Target, an ABC transporter domain-containing protein from an Actinomycetes bacterium (possibly one domain of it): MTCDSISLQRGSARVLSDFSLEIQEKAITAIVGANGCGKSTLISVLAGDLTPDSGSVKLLEKDLQQFSLRELAAMRSVVLQHQNFWLAYSVREVIEMGQDGPSLARVDQVMSELGITEIAGQSVLTLSGGQGQRVAIARALVRDTPIYLFDEPFASQDRESRKALIEIFRGLREQGKTIVIIAHLADGDLEWCDHIIEKLA
Starting design, a nanobody of 113 residues: DVQLVESGGGLVQPGGSLRLSCAASESISGILILAWYRQGPGEQRELVAVILSTGISFYADSVKGRFTISRDNAKNMVYLLMSNLRPEDTAVYYCNRYKGEPWGQGTQVTVSS

Modelled complex:
């Protein structure tokens, strides 16, 4: 996945300005910057959910805009910083929506790794911010795509949950997955990542 | 590295069909993205088609609707079914992991009347 000179303006603010990036495959890449630097906008552009005003984003050597929504869903899973649960589905039901077919063992495994098995029957409307984020991560993991995009996955997690997430991301890399994480410097040490990219100077 | 050996190339007339095969030295079931590339005379190698471990496929615009990539994990094989061939499809065709190395010898496809 490659960004070539992308720019994006929201209202009067330039959120991205002539930004270029080549994301290394089969690696964990952290993109770091200050708050308000357009990090969440970058994740939306990489996901194909937001079109830049200029420049291009390429996936499989094709412009990202040439992909259908179904094709994008086959190539990448996205976890945003904020979870918007609008319907009273159970935790398990939300996670099952992430997969393309029946795989109860995959759902159970992912829920166990994220420590949410005990809340499987609970309504997603009752979750804490940290629980909601882990449910969203679980839903993405059961999708089983080549690329994972995480927007601040550590923001609502304690130290032990952070360590568990790091091991999950390492396991995905060992499976040949490409992982992109939007991170804040205050989220702790990022030396466990294969690549660290500072978006803003 | 998984060794991938291409075969099935040849001379074919315009509008004809050809099926390329790619035999892997090791199991391909764990390979997320397998690909066919081609390189015409004096040209850069270009991506033609990819197939995911899930079976979902993607194609370059120049071949979409004419070529079909498939994989058989049980036989450790990747295939490229080419139909409605054109002179511009003349190239050496390579099979590899997406952005993988090293490259095999490839298999020559020549489309000529």
């Amino acid at each position: 996945m490659t960004c070539d000179s992308i720019s994006l303006q929201r209202g009067s603010a330039r959120v991205l300005s002539d930004f270029s990036l080549e994301i290394q495959e089969k690696a964990i890449t952290a993109i770091v910057g200050a708050n308000g630097c357009g990090k969440s906008t970058l994740i939306s552009v990489l996901a194909g959910d937001l079109t830049p005003d200029s420049g291009s984003v390429k996936l499989l050597e094709k412009d990202l805009q040439q992909f259908s929504l179904r094709e994008l869903a086959a190539m990448r899973s996205v976890v945003l910083q904020h979870q918007n649960f609008w319907l009273a589905y159970s935790v398990r039901e939300v996670i099952e929506m992430g997969q393309d077919g029946p795989s109860l063992a995959r759902v159970d495994q992912v829920m166990s790794e994220l420590g949410i098995t005990e809340i499987a029957g609970q309504s997603v409307l009752t979750l804490s911010g940290g629980q909601g984020q882990r449910v969203a991560i679980a839903r993405a993991l059961v999708r089983d795509t080549p690329i994972y995009l995480f927007d601040e996955p550590f923001a609502s997690q304690d130290r032990e949950s952070r360590k568990a997430l790091i091991e999950i991301f390492r396991g995905l890399r060992e499976q040949g997955k490409t992982i992109v994480i939007i991170a804040h410097l205050a989220d702790g040490d990022l030396e466990w990542c294969d690549h660290i990219i500072e978006k803003l100077a | 590295d998984v060794q991938l050996v291409e075969s099935g190339g040849g001379l074919v007339q315009p509008g004809g069909s050809l099926r390329l095969s790619c035999a892997a030295s090791e199991s391909i079931s764990g390979i997320l993205i397998l690909a066919w590339y081609r390189q015409g005379p004096g040209e850069q190698r270009e991506l033609v088609a990819v197939i995911l471990s899930t079976g979902i496929s993607f194609y370059a615009d120049s071949v979409k609707g004419r070529f079909t990539i498939s994989r058989d994990n049980a036989k450790n094989m990747v295939y490229l079914l080419m139909s409605n061939l054109r002179p511009e499809d003349t190239a050496v065709y390579y099979c590899n992991r997406y952005k993988g190395e090293p490259w095999g010898q490839g298999t020559q496809v020549t489309v000529s009347s």

Both chains are numbered sequentially as shown, so the nanobody positions do not follow an antibody numbering scheme. ABC transporters use ATP to move substrates across membranes. The effects on binding described here, like the structures, come from computation and not from experiment.

The site on the target mixes greasy and charged surface. Leu60 and Phe67 sit in loops, Ala74 and Met75 lie on a helix with Glu71, and Pro146 comes from another loop. Around them are the charged residues Glu25, Lys26, Glu61 and Lys62, with Gly176 and Lys177 at one edge. In the starting model, the binder's Phe58 (CDR2) lies against Leu60, Phe67, Glu71 and Met75. Its Leu52 touches Met75 and Pro146, Val50 touches Leu60, and Ile56 touches Ala74. From the framework, Leu47 covers Leu60 and Glu61, and Asp61 forms a salt bridge with Lys62. In CDR1, Leu32 meets Gly176 and Lys177, and Ile33 meets Pro146. In CDR3, Tyr98 contacts Glu25 and Leu60. Two binder lysine or arginine side chains sit near like charge: Lys64 by Lys62, and Arg97 by Lys26. This design is the first reference.

The first mutant carries I33V in CDR1 and K99Q in CDR3. In the reference, Ile33 rests against the target's Pro146, while Lys99 only grazes Glu22, Glu25 and Glu61.

The pair is predicted to be strongly deleterious, and the reference stays. The model no longer places the binder with confidence, so there are no new contacts to read. Valine is smaller than isoleucine and may fill the space by Pro146 less well, but the two substitutions cannot be separated here.

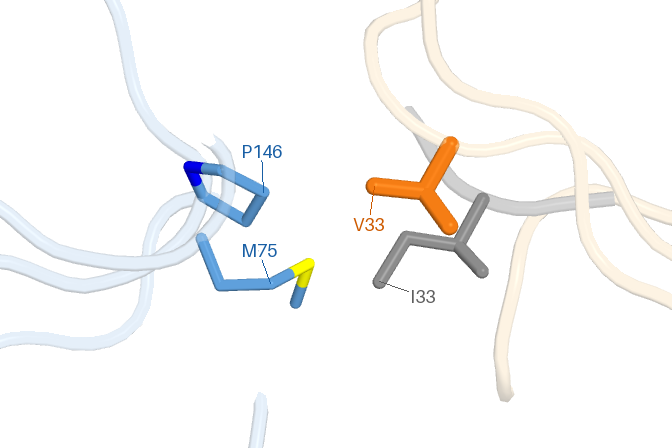
Close-up of I33V near the target's Met75 and Pro146, with the old side chain in gray, the new one in orange and the target's residues in blue. Dashes in these pictures mark polar contacts in a single prediction; only those that persist from model to model count as bonds in the text.

The next mutant is L32N, also in CDR1. Leu32 lies against the target's Gly176 and Lys177.

This substitution is predicted to strengthen binding, and the mutant becomes the reference. The Asn32 side chain hydrogen-bonds to the backbone of Gln175 and Gly176 and to Lys177, which it also still touches. Nearby, the binder's Ser53 gains a hydrogen bond to Asp144. A likely reason is that a polar side chain can satisfy polar groups at this edge that leucine cannot.

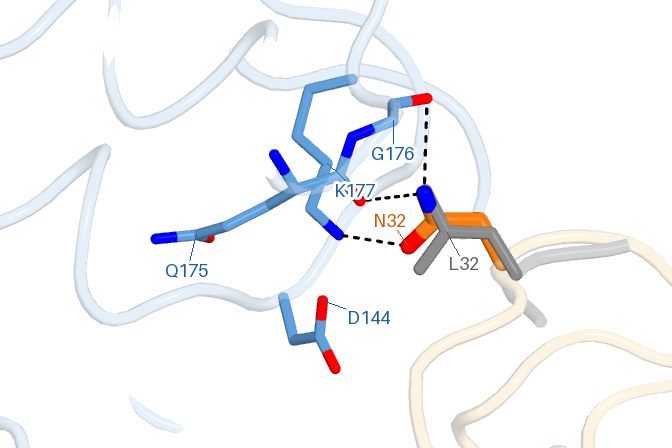
Close-up of L32N with the target's Asp144, Gln175, Gly176 and Lys177.

T54I changes CDR2, where Thr54 sits against the target's Asp144.

The mutant is expected to be a weaker binder, by a plain margin, and is not carried forward. Ile54 keeps only a light contact with Asp144, and the hydrogen bond from Ser53 to that residue disappears. Isoleucine's side chain is purely greasy, which probably makes it a poor neighbor for an acid.

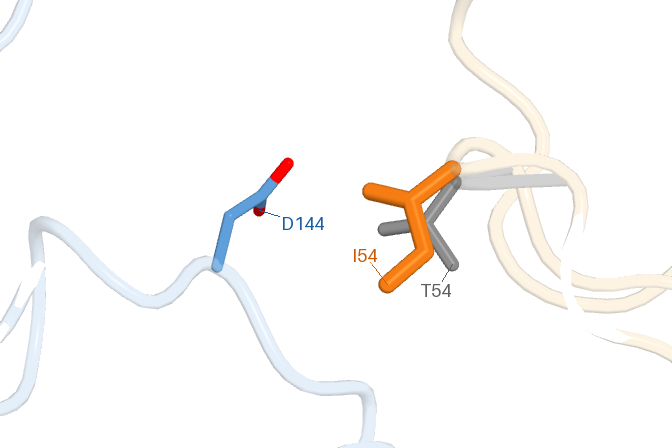
Close-up of T54I beside the target's Asp144.

Another mutant combines F58D in CDR2 with K99G in CDR3. Phe58 covers the target's Leu60, Phe67, Glu71 and Met75; Lys99 is in faint contact with Glu22 and Glu25.

Together the substitutions are computed to be highly unfavorable, so the reference is kept. No reliable placement of the binder emerges. An aspartate at 58 would put negative charge among greasy residues and close to Glu71, a plausible cause, though K99G may contribute.

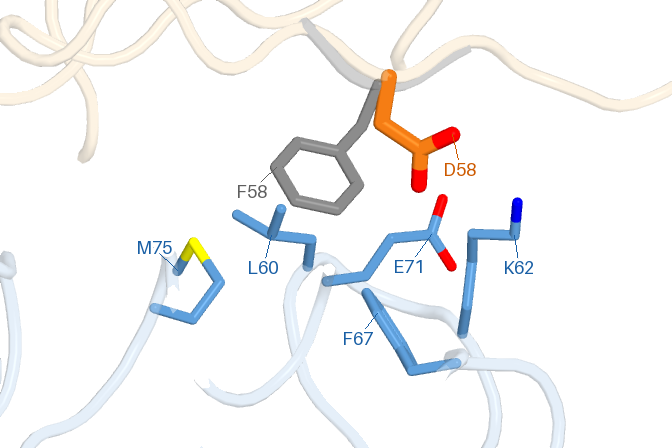
Close-up of F58D, laid onto the earlier design's pose, with the target's Leu60, Lys62, Phe67, Glu71 and Met75.

N32M and Y98T come together in the following mutant. Asn32 makes the hydrogen bonds to Gln175, Gly176 and Lys177 described above, and Tyr98 lies against the target's Leu60.

The double mutant is predicted to be beneficial and becomes the reference. Met32 now reaches Pro146 as well as Gly176 and Lys177. Thr98 still touches Leu60 and hydrogen-bonds to Glu25 through both its backbone and its side chain. Elsewhere, the binder's Tyr37 gains contact with Leu60, including a hydrogen bond to its backbone, and Leu47 shifts from Glu61 to Phe67. The costs are Ser53's bond to Asp144 and Phe58's contact with Leu60. Methionine's longer greasy chain may suit Pro146, but the gain cannot be assigned to either substitution.

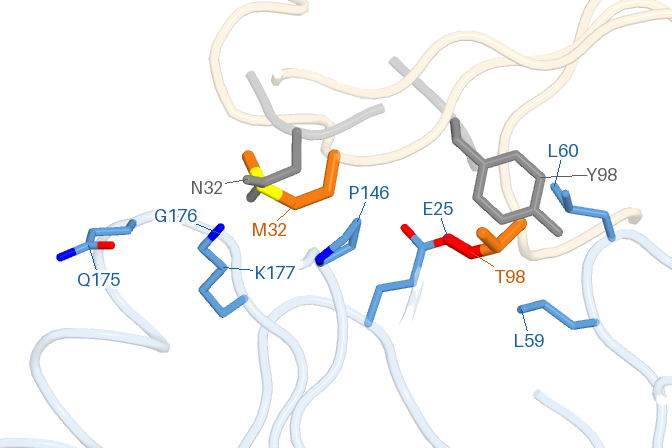
Close-up of N32M and Y98T with the target's Glu25, Leu59, Leu60, Pro146, Gln175, Gly176 and Lys177.

F58N is a single substitution in CDR2. In the current reference, Phe58 rests on the target's Phe67, Glu71 and Met75.

It is predicted to be severely damaging, and the reference does not change. The model gives no dependable pose. Asparagine is smaller and polar, so it probably cannot replace the greasy cover that phenylalanine gives Phe67 and Met75.

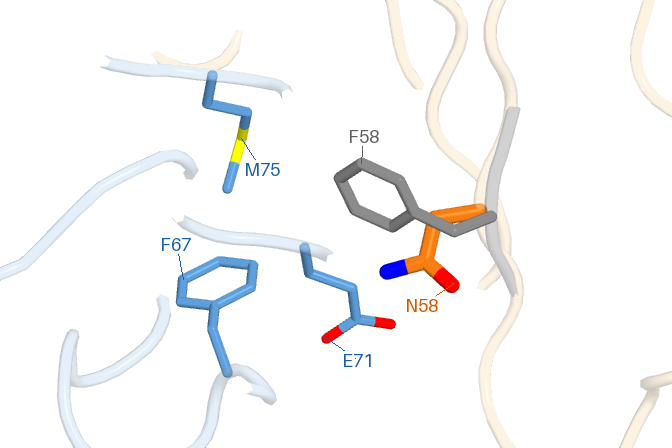
Close-up of F58N, laid onto the earlier design's pose, with the target's Phe67, Glu71 and Met75.

T54N and K99Q are tested together next. Thr54 is in contact with the target's Asp144, and Lys99 hydrogen-bonds to Glu25 through its backbone.

The pair is predicted to be advantageous, and this mutant is the new reference. Asn54's side chain hydrogen-bonds to the backbone of Asp144. Gln99 loses the bond to Glu25 and skims Thr2, Glu22, Ile23, Gln24 and Glu25. The new bond at 54 is a likely contributor, but the two effects are not isolated. K99Q is evidently acceptable in this background, which casts more suspicion on I33V in the first mutant without settling it.

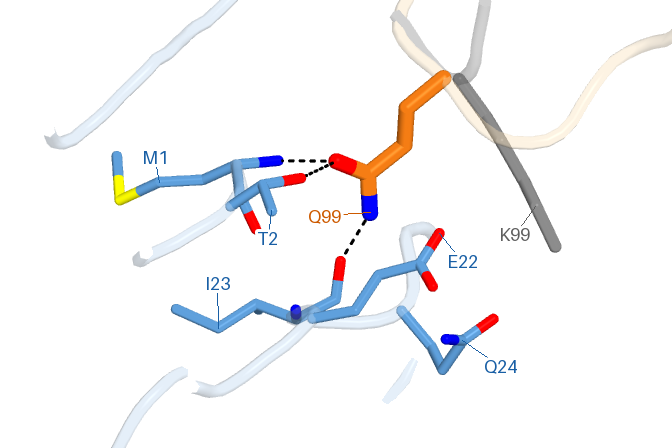
Close-up of K99Q with the target's Met1, Thr2, Glu22, Ile23 and Gln24.

F58M returns to CDR2, where Phe58 still covers the target's Phe67, Glu71 and Met75.

Here the substitution is predicted to weaken binding, plainly but without the collapse seen with asparagine, and the reference stands. Met58 holds on to Glu71 and Met75 but loses Phe67, while the binder's Ile33 picks up Met75. Methionine is greasy but has no aromatic ring, which may be why it only partly stands in for phenylalanine.

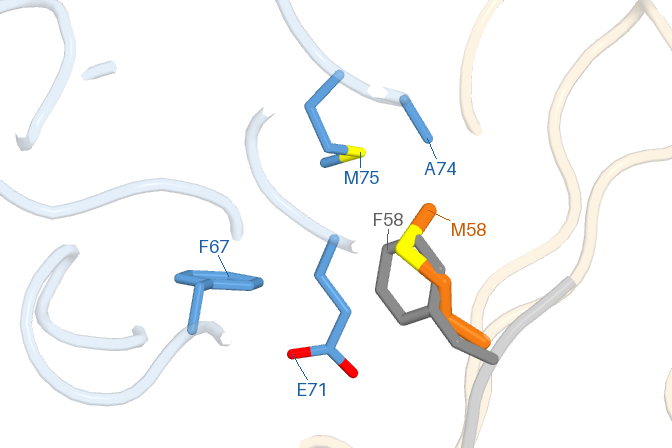
Close-up of F58M with the target's Phe67, Glu71, Ala74 and Met75.

T98D is a CDR3 substitution. Thr98 hydrogen-bonds to the target's Glu25 and lies against Leu60.

The mutant is expected to be a stronger binder and takes over as the reference. Asp98 gives up the bond to Glu25, and its side chain instead hydrogen-bonds to the backbone of Met1 and Leu60 while touching Leu59 and Leu60. The neighboring Gln99 settles against Thr2. The likely advantage is a compact, strongly polar side chain beside backbone groups that can bond to it.

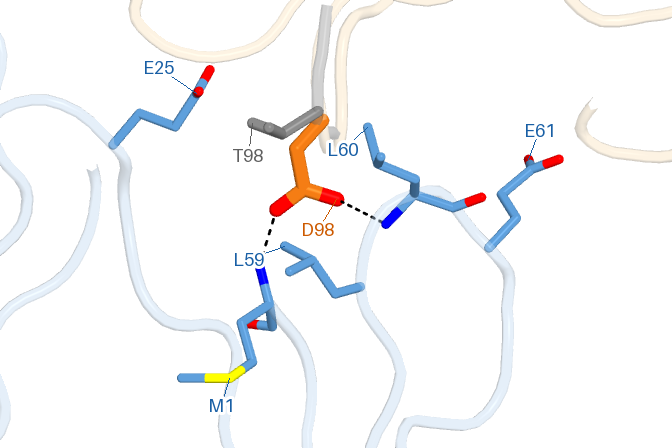
Close-up of T98D with the target's Met1, Glu25, Leu59, Leu60 and Glu61.

I56T sits in CDR2, where Ile56 has only a slight contact with the target's Ala74.

The substitution is predicted to be neutral, and the reference is retained. Thr56 touches Ala74 just as lightly. With so little contact before or after, this position probably has little influence.

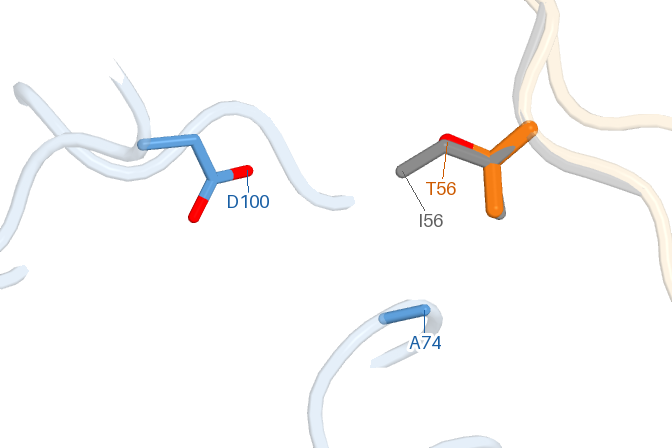
Close-up of I56T with the target's Ala74 and Asp100.

D98F replaces the residue whose side chain bonds to the backbone of the target's Met1 and Leu60 and rests on Leu59 and Leu60.

It is computed to be strongly unfavorable and is dropped. No trustworthy pose is found. Phenylalanine's side chain cannot make those hydrogen bonds, and it is also much bulkier; either could account for the loss.

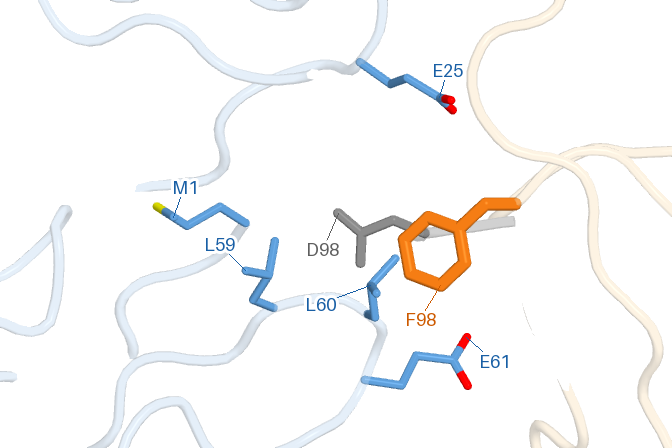
Close-up of D98F with the target's Met1, Glu25, Leu59, Leu60 and Glu61.

F58D and D98Y form the next pair. Phe58 covers the target's Phe67, Glu71 and Met75, and Asp98 makes the contacts just described.

The combination is predicted to be profoundly damaging, leaving the reference in place. Again the binder has no clear placement. Losing the aromatic ring at 58 for a negative charge is a likely factor. The share due to Tyr98 is unknown, since the starting design carries tyrosine there and still has a modelled interface.

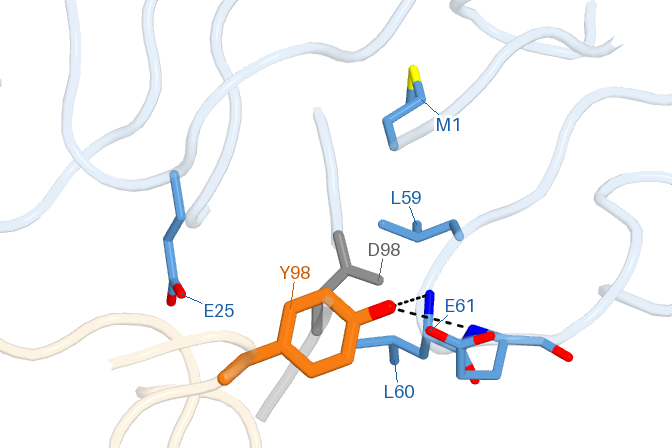
Close-up of D98Y with the target's Met1, Glu25, Leu59, Leu60 and Glu61.

F58S tests the same CDR2 position alone, with Phe58 again against the target's Phe67, Glu71 and Met75.

The mutant is expected to be a far weaker binder, and the reference holds. The predicted pose is lost. Serine is tiny and polar, so it most likely leaves the greasy surface uncovered.

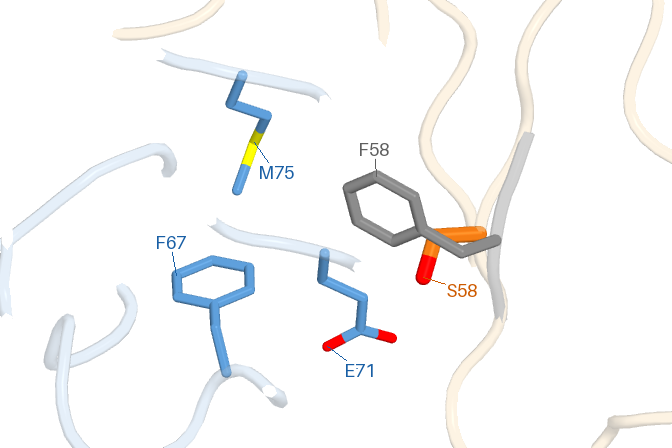
Close-up of F58S, laid onto the earlier design's pose, with the target's Phe67, Glu71 and Met75.

G30Q in CDR1 is paired with V50D in CDR2. Gly30 just brushes the target's Gln175 and Gly176, while Val50 lies against Leu60.

This mutant is predicted to be highly deleterious, and the reference remains. The interface is not modelled with any confidence. Putting a charged aspartate where valine meets Leu60 is a plausible cause, but G30Q is not ruled out.

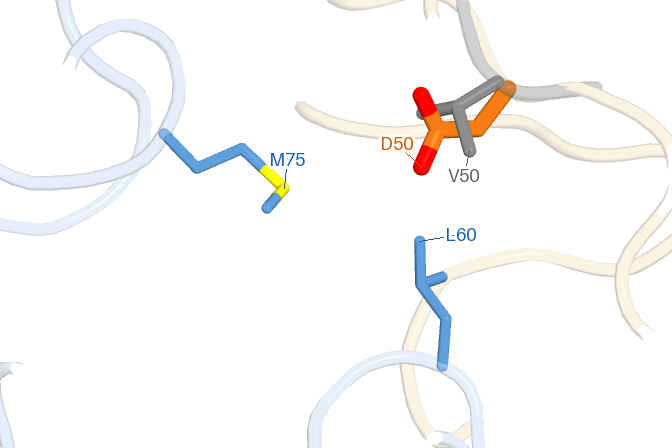
Close-up of V50D, laid onto the earlier design's pose, with the target's Leu60 and Met75.

Q99E alters CDR3. Gln99 touches the target's Thr2, and its side chain hydrogen-bonds to the backbone of Ile23.

The substitution is predicted to weaken binding by a plain margin, so the reference is unchanged. Glu99 moves against Glu25 and loses the contacts with Thr2 and Ile23. Two negative charges side by side probably repel each other.

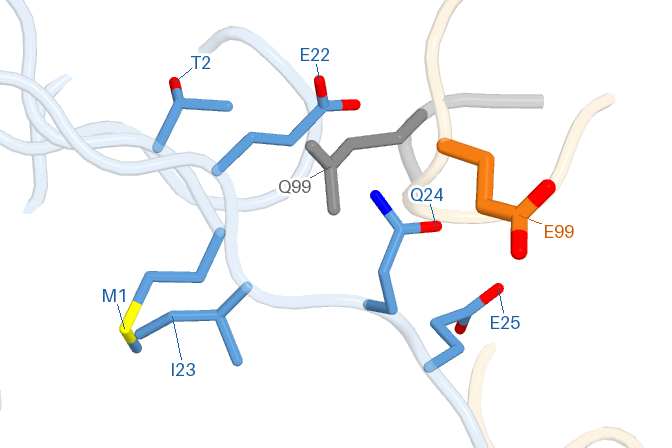
Close-up of Q99E with the target's Met1, Thr2, Glu22, Ile23, Gln24 and Glu25.

The overall best is therefore the T98D mutant, which differs from the starting design by L32M, T54N, Y98D and K99Q. It is predicted to be a far stronger binder than the start, with a confidently modelled interface.

Best design: DVQLVESGGGLVQPGGSLRLSCAASESISGIMILAWYRQGPGEQRELVAVILSNGISFYADSVKGRFTISRDNAKNMVYLLMSNLRPEDTAVYYCNRDQGEPWGQGTQVTVSS

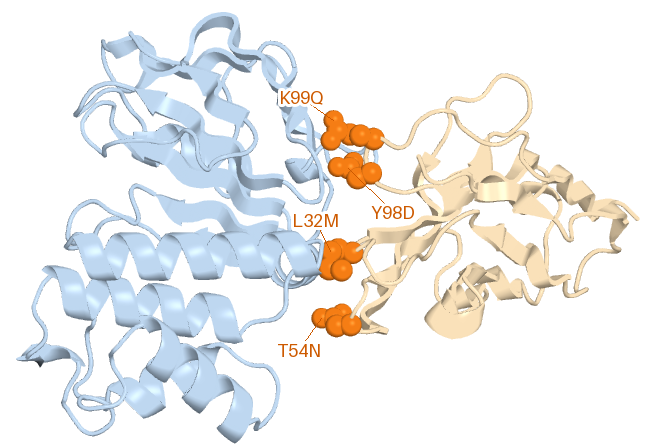
The whole final complex, with the target in pale blue, the binder in pale orange and the side chains that differ from the start as orange spheres.

The predictions favor a binder that covers the target's greasy patch and meets its polar rim with well-matched side chains. Position 58 is the clearest case: phenylalanine is preferred over Phe67, Glu71 and Met75, methionine is a weaker substitute, and asparagine and serine are best avoided, as, very probably, is aspartate. Around it, Leu47, Val50 and Leu52 add greasy contact with Leu60, Phe67, Ala74, Met75 and Pro146. Keeping Ile33 and Val50 looks prudent, although their replacements were only tried in pairs.

At position 32, asparagine is favored over leucine, and methionine does well alongside a change at 98. Position 54 suits a side chain that can hydrogen-bond by Asp144; isoleucine does not fit, and asparagine's benefit is seen only together with K99Q. At 98, aspartate is favored over threonine for its bonds to the backbone of Met1 and Leu60, and phenylalanine in its place is to be avoided. At 99, near Glu22 and Glu25, neutral glutamine is preferred to glutamate. In the final model, Arg97 and Arg45 form salt bridges with Glu25 and Glu61, so positive charge appears useful there, though neither is tested. Position 56 tolerates either isoleucine or threonine.